Biochemist: The target is ScpB, an SMC-Scp complex subunit from a Candidatus Lokiarchaeota archaeon, or possibly one domain of it: MENSLKNQIETIILQILYNEKSVKSTTLLVEKVLEKTFEEKITISEINIKEIINQMDKENKIHFTQKEGWRIHI

The starting binder is an antibody Fv: VH: EVQLVESGGGLVQPGGSLRLSCAASGFSLSFADMHWVRQAPGKGLEWVASIDVLTGQTSYADSVKGRFTISADTSKNTAYLQMNSLRAEDTAVYYCAREKLLLVSGGFTVAILDYWGQGTLVTVSS VL: DIQMTQSPSSLSASVGDRVTITCRASQSIYSSLAWYQQKPGKAPKLLIYSYSNLASGVPSRFSGSRSGTDFTLTISSLQPEDFATYYCQQVNRYNGIWTFGQGTKVEIK

The predicted pose of the binder on its target:
């Protein structure tokens, strides 16, 4: 995956989570990312979005809990 | 090619336990959403449980909540359904299925089950 | 919980007939309804998603439509291979609960 595309998707994920505070499930987060990428004419797959989500979690940029879902890690 | 193969069905007494397996090939479970759907003999489809393998987040039908546990082992590329406190009404063919998120016009998405296994029969009888 | 009510429970029709199956949601699900076909002894197969989009390889005699919370599957000219049971399905994204209708069995005379 190209670094510029990865950076675009990471920015979208962070914007969604900043605005919404948390997103309850991975499927909902992927949905919101896909809605934004269609608006911006960016082509990306569900699996590639999940790969980016996983990497951001490993890098402590975002975090998942069963109670709150996905949110920005502070 | 994508394949899902269920196993572990059989005859069990009420109150007993059974673990079903769903072996996946042709894709990695690591980023999958996996489901169990059952069908009692001569009856319709009933959704049972799902797991987001990435996070371990699960959902259950009310009829099985507290008795069944869905899980996955990514090193074996296999999903499981642990069934405890079995009842006669749990008698069914159990299918595993893979969730797919499909894009539709306007940027919206819908979730469907795109690949199903062949099913494994669980009979709960005295 | 969202309930899906299918009608009829079964029907008999001749080859070439137009067949209509209805699924009603107990509350609004917008466009997020799918149809599955299941033949005896087989697992279900996706037929239609988002109420009107044909899955890959599905013949054009199948179509879907929506009016409010009523969804319709139509087979324009019934073929012998269409003998099957048909299920509608929805998912509530907020709680992750999936619901199928009770099924409609189509018998060919």
């Amino acid at each position: 995956m190209e670094n510029s595309l990865k950076n675009q998707i990471e920015t979208i994920i962070l914007q969604i989570l900043y605005n919404e505070k948390s997103v309850k499930s991975t499927t909902l987060l992927v949905e919101k990312v896909l809605e934004k990428t269609f608006e911006e004419k960016i082509t990306i797959s569900e699996i590639n979005i999940k790969e980016i989500i996983n990497q951001m979690d490993k890098e402590n940029k975002i975090h998942f809990t069963q109670k709150e879902g996905w949110r920005i890690h502070i | 090619e994508v394949q899902l193969v269920e196993s572990g069905g059989g005859l069990v007494q009420p109150g007993g336990s059974l673990r079903l397996s769903c072996a996946a090939s042709g894709f990695s479970l690591s980023f999958a959403d996996m489901h169990w759907v059952r069908q009692a003999p001569g009856k319709g489809l009933e959704w049972v449980a799902s797991i987001d393998v990435l996070t371990g987040q699960t959902s259950y039908a009310d009829s099985v909540k507290g008795r069944f546990t869905i899980s996955a082992d990514t090193s074996k590329n296999t999903a499981y359904l642990q069934m405890n406190s079995l009842r006669a009404e749990d008698t069914a063919v159990y299918y595993c299925a893979r969730e797919k998120l499909l894009l539709v016009s306007g940027g919206f998405t819908v979730a469907i089950l795109d690949y199903w296994g062949q099913g494994t029969l669980v009979t709960v009888s005295s | 919980d969202i309930q899906m009510t299918q009608s009829p429970s079964s029907l008999s029709a001749s080859v070439g007939d137009r067949v209509t199956i209805t699924c009603r949601a107990s509350q609004s699900i917008y466009s997020s309804l799918a149809w599955y076909q299941q033949k005896p002894g087989k697992a279900p197969k996706l037929l239609i998603y988002s109420y009107s989009n044909l899955a890959s390889g599905v013949p054009s005699r199948f179509s879907g439509s929506r009016s409010g919370t009523d969804f319709t599957l139509t087979i324009s000219s019934l073929q012998p291979e269409d003998f099957a049971t048909y299920y509608c399905q929805q998912v509530n994204r907020y709680n992750g609960i999936w619901t199928f209708g009770q099924g409609t069995k189509v018998e060919i005379k």

Where do they meet?

Structural biologist: Numbering sequentially along each chain, I use H: and L: for the antibody and no prefix for the target. H:F31 lies against I47, K50, E51 and N54 on a helix, while CDR-H2 reaches T26, F64 and W70. CDR-H3 covers V30, E31 and L34, and salt bridges join H:D33 to K50 and L:R93 to E31. All structures and binding changes here are computed, not measured. Each round starts from the best design so far, the template.

Biochemist: The opening round makes H:V104M and L:G96M, where neither original residue has a steady contact. How does the interaction change?

Structural biologist: It is predicted to strengthen, so both enter the template. H:M104 grazes F38, L:M96 grazes S25, and H:L101 now rests against T27. Extra packing may help, but neither change can be credited alone.

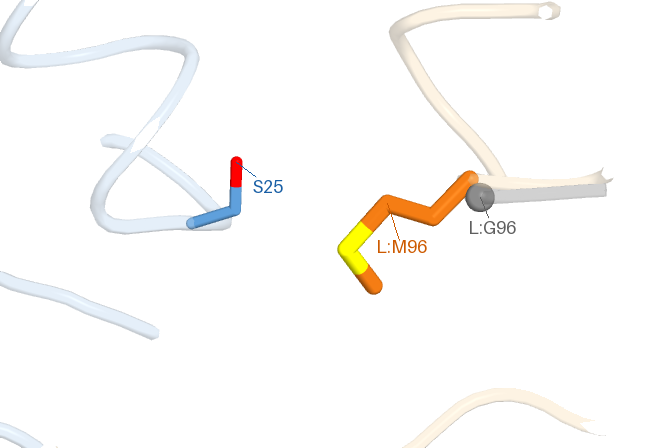
L:G96M beside S25, with the old side chain gray, the new one orange and the target blue. Throughout, dashed lines are the polar contacts of just the one model drawn; the text follows the consensus of the predictions, so the two can differ.

Biochemist: H:T58 brushes Q66, and L:R93 forms its salt bridge with E31. Would H:T58S with L:R93Q make the binder better?

Structural biologist: Probably not; it looks far worse. H:S58 loses touch, and L:Q93 only skims E31. Neutral glutamine cannot replace the charge pairing, which is the likely cost.

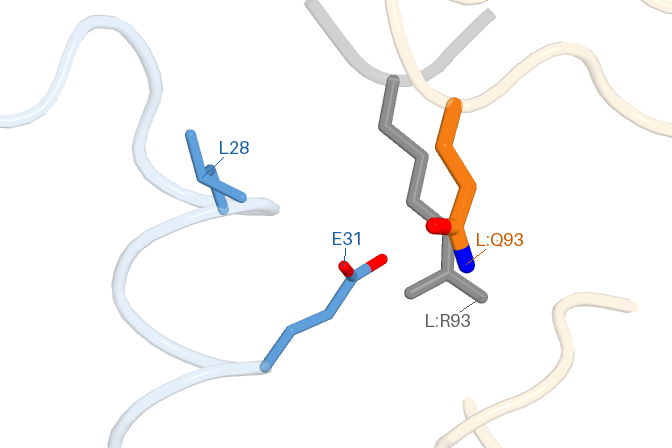
L:R93Q with L28 and E31.

Biochemist: H:L54 leans on N54, and H:T109 on E31 and L34. True or false: H:L54A with H:T109D would boost affinity.

Structural biologist: False; predicted affinity drops sharply. No reliable pose emerges, so I can only suggest that alanine gives up packing while aspartate repels E31.

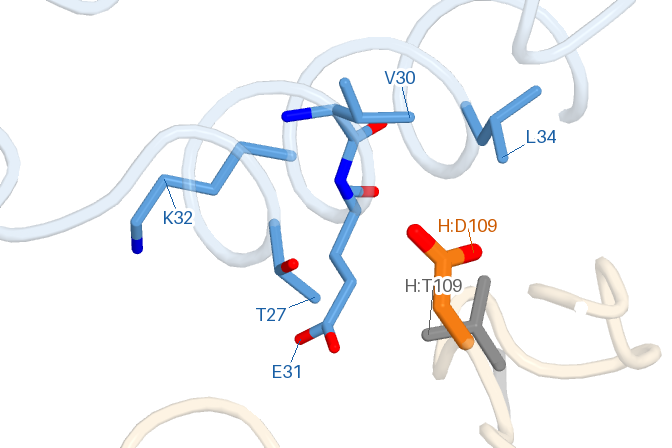
H:T109D, overlaid on the template's pose, near E31 and L34.

Biochemist: H:Q57 hydrogen-bonds to the K24 backbone and lies against S25 and F64; H:E99 grazes T27. With H:Q57E and H:E99D, would binding suffer?

Structural biologist: Yes, severely, in the prediction. H:E57 keeps only F64, and H:D99 sits near E46. The lost bond and charge repulsion probably outweigh new packing between H:L101 and E46.

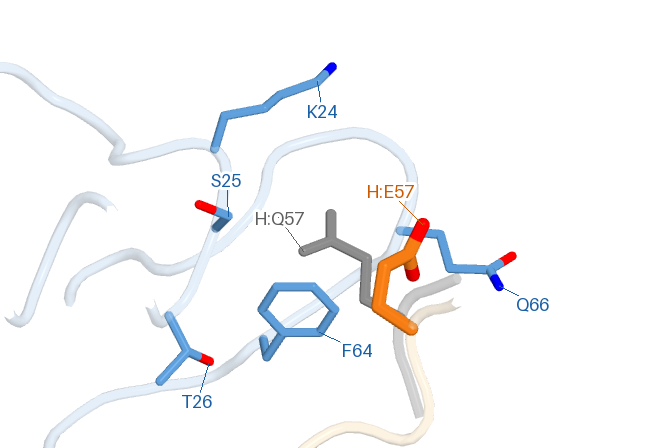
H:Q57E among K24, S25 and F64.

Biochemist: Neither H:F108 nor L:V91 touches the target consistently. What do H:F108Y and L:V91S do to the interaction?

Structural biologist: The modelled interaction is enhanced, and both are carried forward. The new residues make no steady contact either, so the contacts leave this gain unexplained.

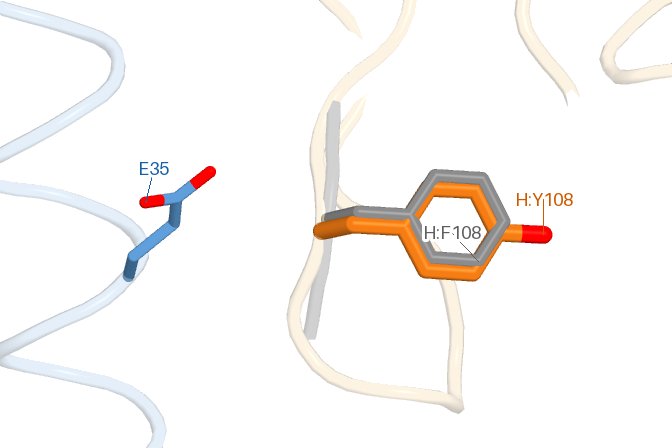
H:F108Y shown with E35.

Biochemist: H:L101 nestles against T27, V30, E31 and L34, its backbone bonded to E46, while H:G106 brushes F38. Would H:L101R with H:G106A be an improvement?

Structural biologist: Probably not; it looks much worse. H:R101 trades those contacts for a salt bridge to E31, H:A106 still brushes F38, and H:T55 loses its backbone bond to Q66. Charge seems a poor substitute for leucine's nonpolar fit.

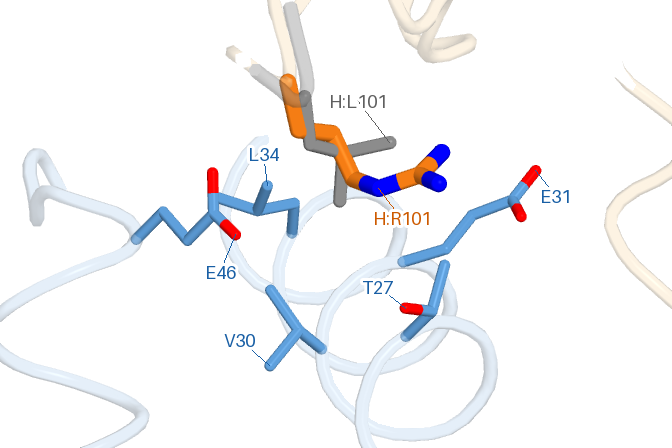
H:L101R amid T27, V30, E31, L34 and E46.

Biochemist: H:D52 hydrogen-bonds to T26, and H:Q57 meets K24, S25 and F64. True or false: H:D52Y with H:Q57E would raise affinity.

Structural biologist: False; computed affinity falls steeply. H:Y52 merely grazes T27. H:E57 bonds to T26 instead of K24, and L:R93 gains packing on T27. Tyrosine may be too bulky, though H:Q57E has now featured in two large losses.

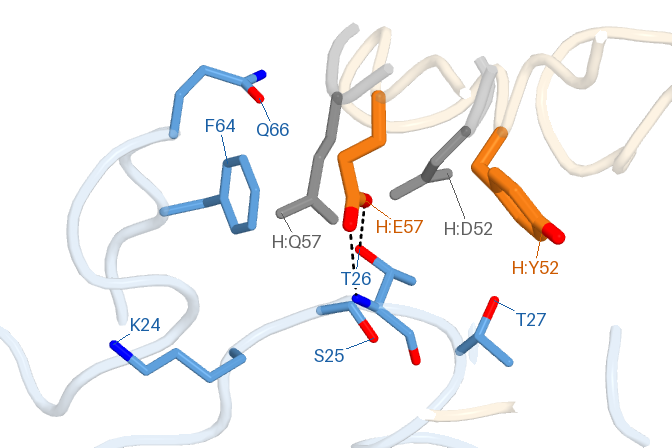
H:D52Y and H:Q57E around K24, T26, T27 and F64.

Biochemist: H:L54 touches N54; H:T55 sits against F64 and W70, its backbone bonded to Q66. Would H:L54Y and H:T55D hurt binding?

Structural biologist: Yes, binding is expected to suffer greatly. H:Y54 bonds to N54 and reaches W70, while H:D55 leaves W70 and bonds to T26, and H:D52 switches from T26 to T27. Placing a charge beside the aromatic patch may cost more than the new bonds repay.

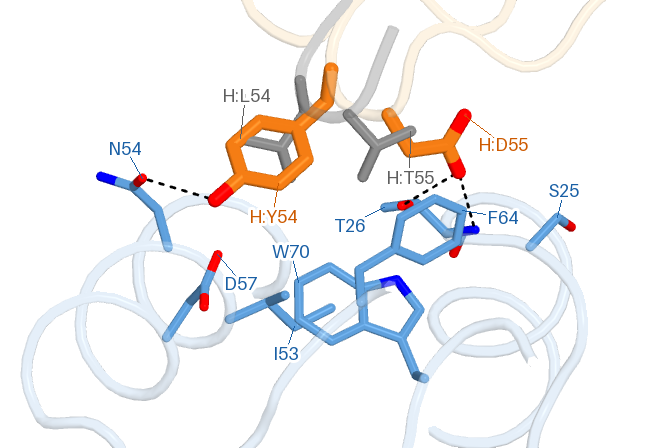
H:L54Y and H:T55D with T26, N54, F64 and W70.

Biochemist: In the template, H:L103 lies on L34 and F38, and H:L54 on N54. How do H:L54K and H:L103A alter the interaction?

Structural biologist: It is predicted to be greatly diminished, and the binder cannot be placed with confidence. Losing both leucines plausibly removes needed nonpolar packing.

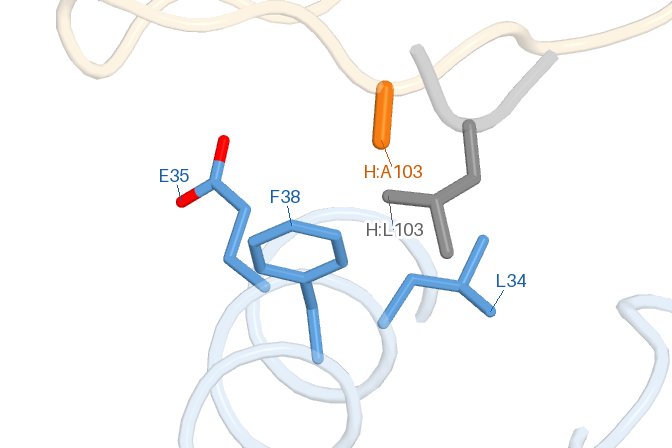
H:L103A, superimposed on the template's pose, beside L34, E35 and F38.

Biochemist: H:D33 bonds to T27 and pairs with K50, though close to acidic E46; H:L103 covers L34 and F38. Would H:D33N with H:L103D make a better binder?

Structural biologist: Probably not; it looks worse. H:N33 keeps T27 but loses the salt bridge, and H:D103 hardly reaches L34. Any relief from E46 seems outweighed by lost pairing, lost packing, or both.

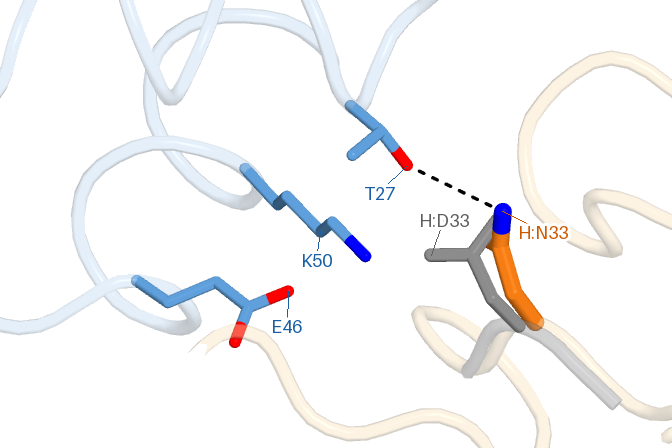
H:D33N with T27, E46 and K50.

Biochemist: H:T109 rests on E31 and L34, and L:Y94 skims K24. True or false: H:T109H with L:Y94T would increase affinity.

Structural biologist: False; modelled affinity goes far down. H:H109 shifts from E31 to E35, keeping L34, and L:T94 still skims K24. L:R93 gains T27, but H:T55 loses its Q66 bond, so the larger histidine may be nudging the whole interface.

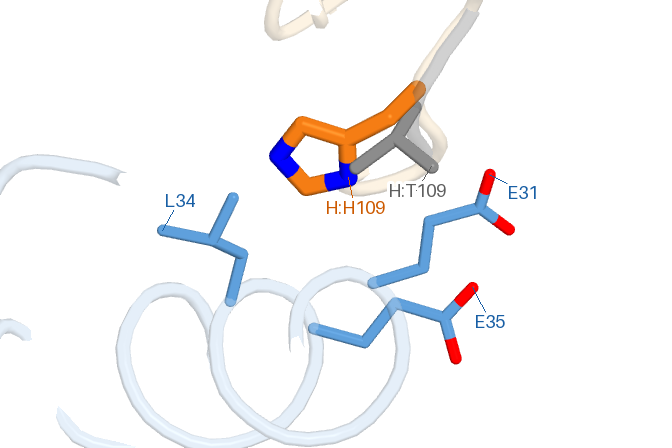
H:T109H beside E31, L34 and E35.

Biochemist: H:T55 contacts F64, W70 and Q66, while H:S105 grazes F38. If H:T55N and H:S105T were made, would binding suffer?

Structural biologist: Yes, a large loss is predicted. H:N55 keeps F64 and bonds to T26 but gives up W70 and Q66; H:T105 still grazes F38. Like aspartate, asparagine seems drawn away from the tryptophan.

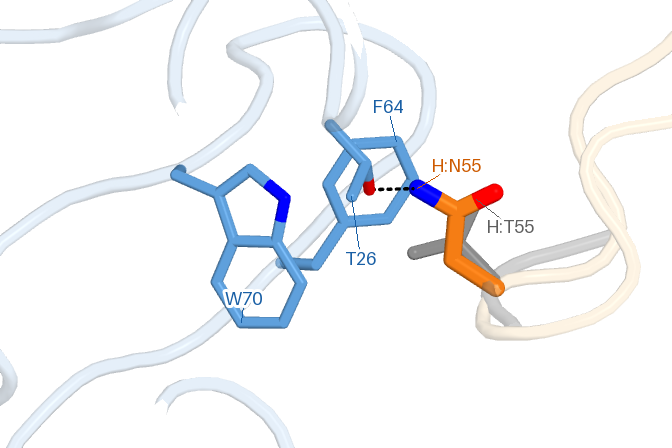
H:T55N with T26, F64 and W70.

Biochemist: Starting from those same contacts, how do H:T55V and H:S105R affect the interaction?

Structural biologist: They leave it essentially unaltered in the prediction, so the template stays. H:V55 retains F64, W70 and the Q66 backbone bond, H:R105 has no steady partner, and L:R93 gains T27. Valine resembles threonine, suggesting that the branched shape matters more than the hydroxyl.

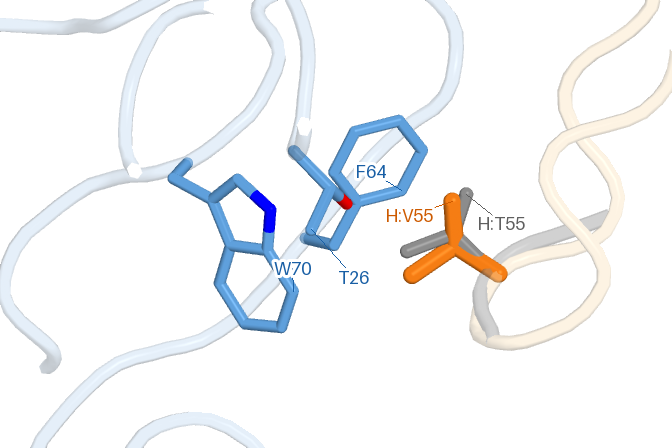
H:T55V with T26, F64 and W70.

Biochemist: H:L103 covers L34 and F38, and H:G107 brushes E35 and F38. Would H:L103G with H:G107L improve the binder?

Structural biologist: Probably not; it looks far worse. Neither new residue holds a contact, and H:T109 loses L34. A leucine further along the loop apparently cannot stand in for H:L103, and moving the glycine may reshape the loop.

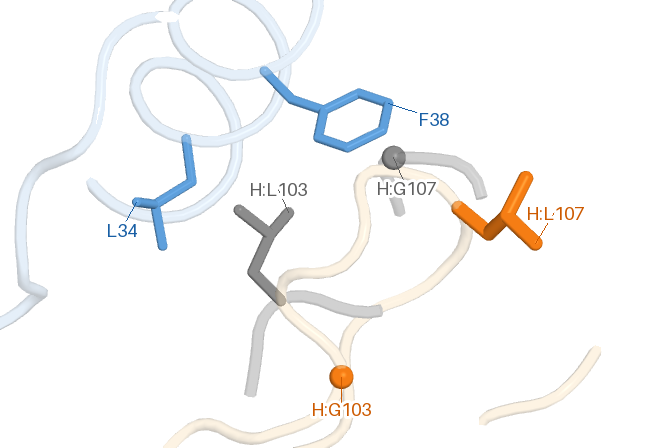
H:L103G and H:G107L with L34 and F38.

Biochemist: H:L101 touches T27, V30, E31, L34 and E46, and H:G107 skims E35 and F38. True or false: H:L101M with H:G107M would boost affinity.

Structural biologist: False; expected affinity drops heavily. H:M107 spreads over E35, F38 and E39, but H:M101 loses E31 and L34, H:T109 loses L34, and H:Q57 loses S25. The added contacts may come at the expense of the fit around L34.

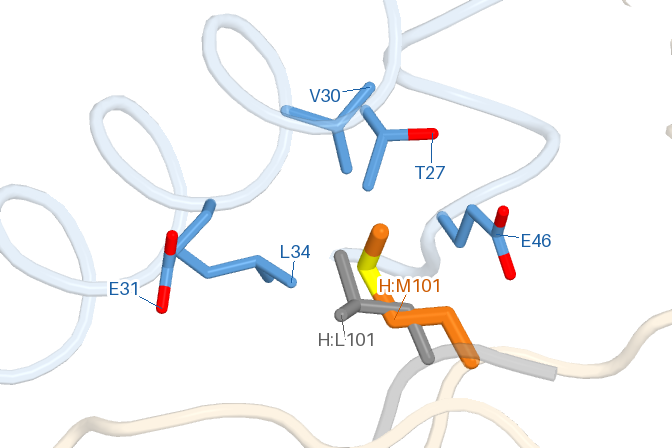
H:L101M amid T27, V30, E31, L34 and E46.

Biochemist: H:E99 just reaches T27, and L:N92 has no steady contact. Would binding suffer with H:E99Q and L:N92D?

Structural biologist: No, predicted binding actually improves, and both join the template. H:Q99 hydrogen-bonds to T27, while L:D92 remains unengaged. H:T109 and L:Y94 gain backbone bonds to E35 and K24 respectively, though H:L101 loses E31. Removing a charge near acidic E46 may help, consistent with the poor showing of the H:D99 variant.

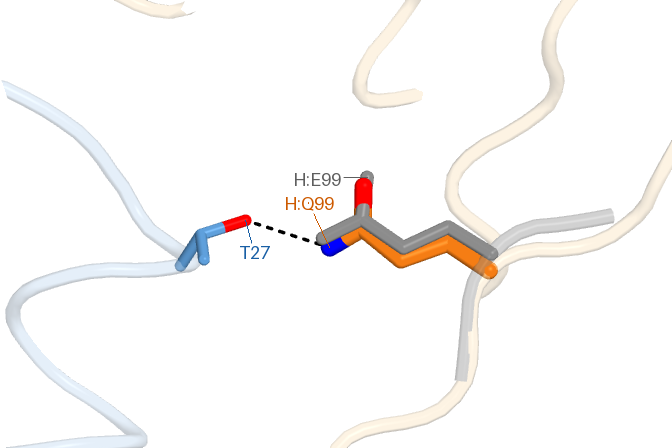
H:E99Q beside T27.

Biochemist: L:S91 has no stable contact, and L:M96 brushes K24 and S25. How do L:S91V and L:M96P alter the interaction?

Structural biologist: The computed interaction is about the same, so the template stands. Neither new residue engages the target. L:Y94 loses K24, H:L101 regains E31, and L:R93 meets L28 but approaches positively charged K32. These shifts may cancel out.

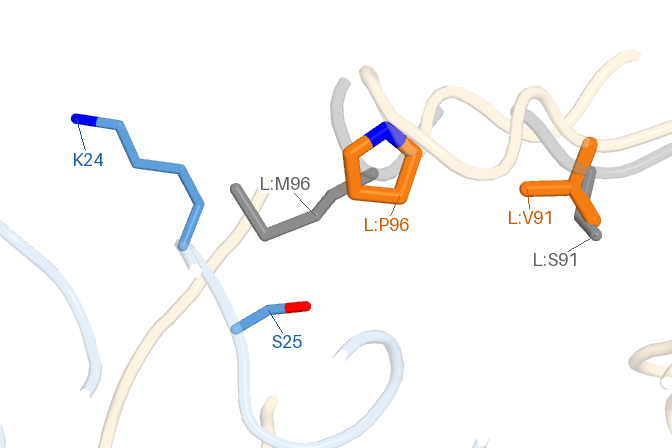
L:M96P and L:S91V with K24 and S25.

Biochemist: Which design is best overall?

Structural biologist: The one carrying H:E99Q, H:V104M, H:F108Y, L:V91S, L:N92D and L:G96M. It is predicted to bind far better than the start, with a confidently modelled interface: VH: EVQLVESGGGLVQPGGSLRLSCAASGFSLSFADMHWVRQAPGKGLEWVASIDVLTGQTSYADSVKGRFTISADTSKNTAYLQMNSLRAEDTAVYYCARQKLLLMSGGYTVAILDYWGQGTLVTVSS VL: DIQMTQSPSSLSASVGDRVTITCRASQSIYSSLAWYQQKPGKAPKLLIYSYSNLASGVPSRFSGSRSGTDFTLTISSLQPEDFATYYCQQSDRYNMIWTFGQGTKVEIK

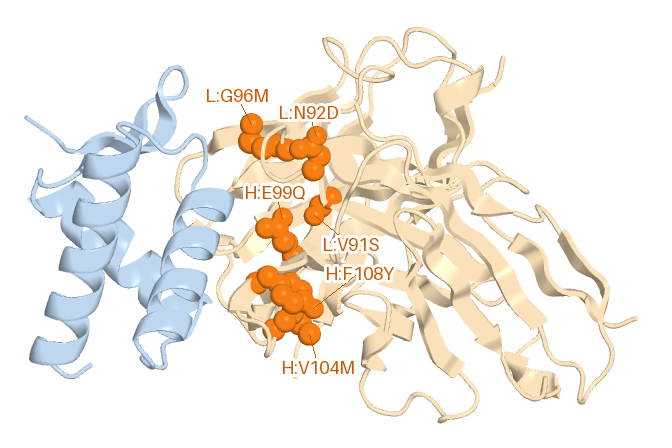
The final complex, with the target pale blue, the binder pale orange and the changed side chains as orange spheres.

Biochemist: What does this target want from a binder?

Structural biologist: The predictions favor preserving the central contacts and refining positions with little or no contact. Because changes come in pairs, single-position preferences are inferences.

Along the helix from T27 to F38, they favor leucines at H:101 and H:103, a small threonine at H:109 and neutral glutamine at H:99. Against F64 and W70, they favor threonine or valine at H:55. H:L54 and H:F31, the latter never varied, supply packing around N54. The polar anchors are H:D33 with K50, L:R93 with E31, H:D52 with T26 and H:Q57 with the K24 backbone.

They argue against new acids at H:55, H:57, H:103 or H:109, against replacing the contacting leucines, and against larger side chains that gain new contacts by displacing established ones.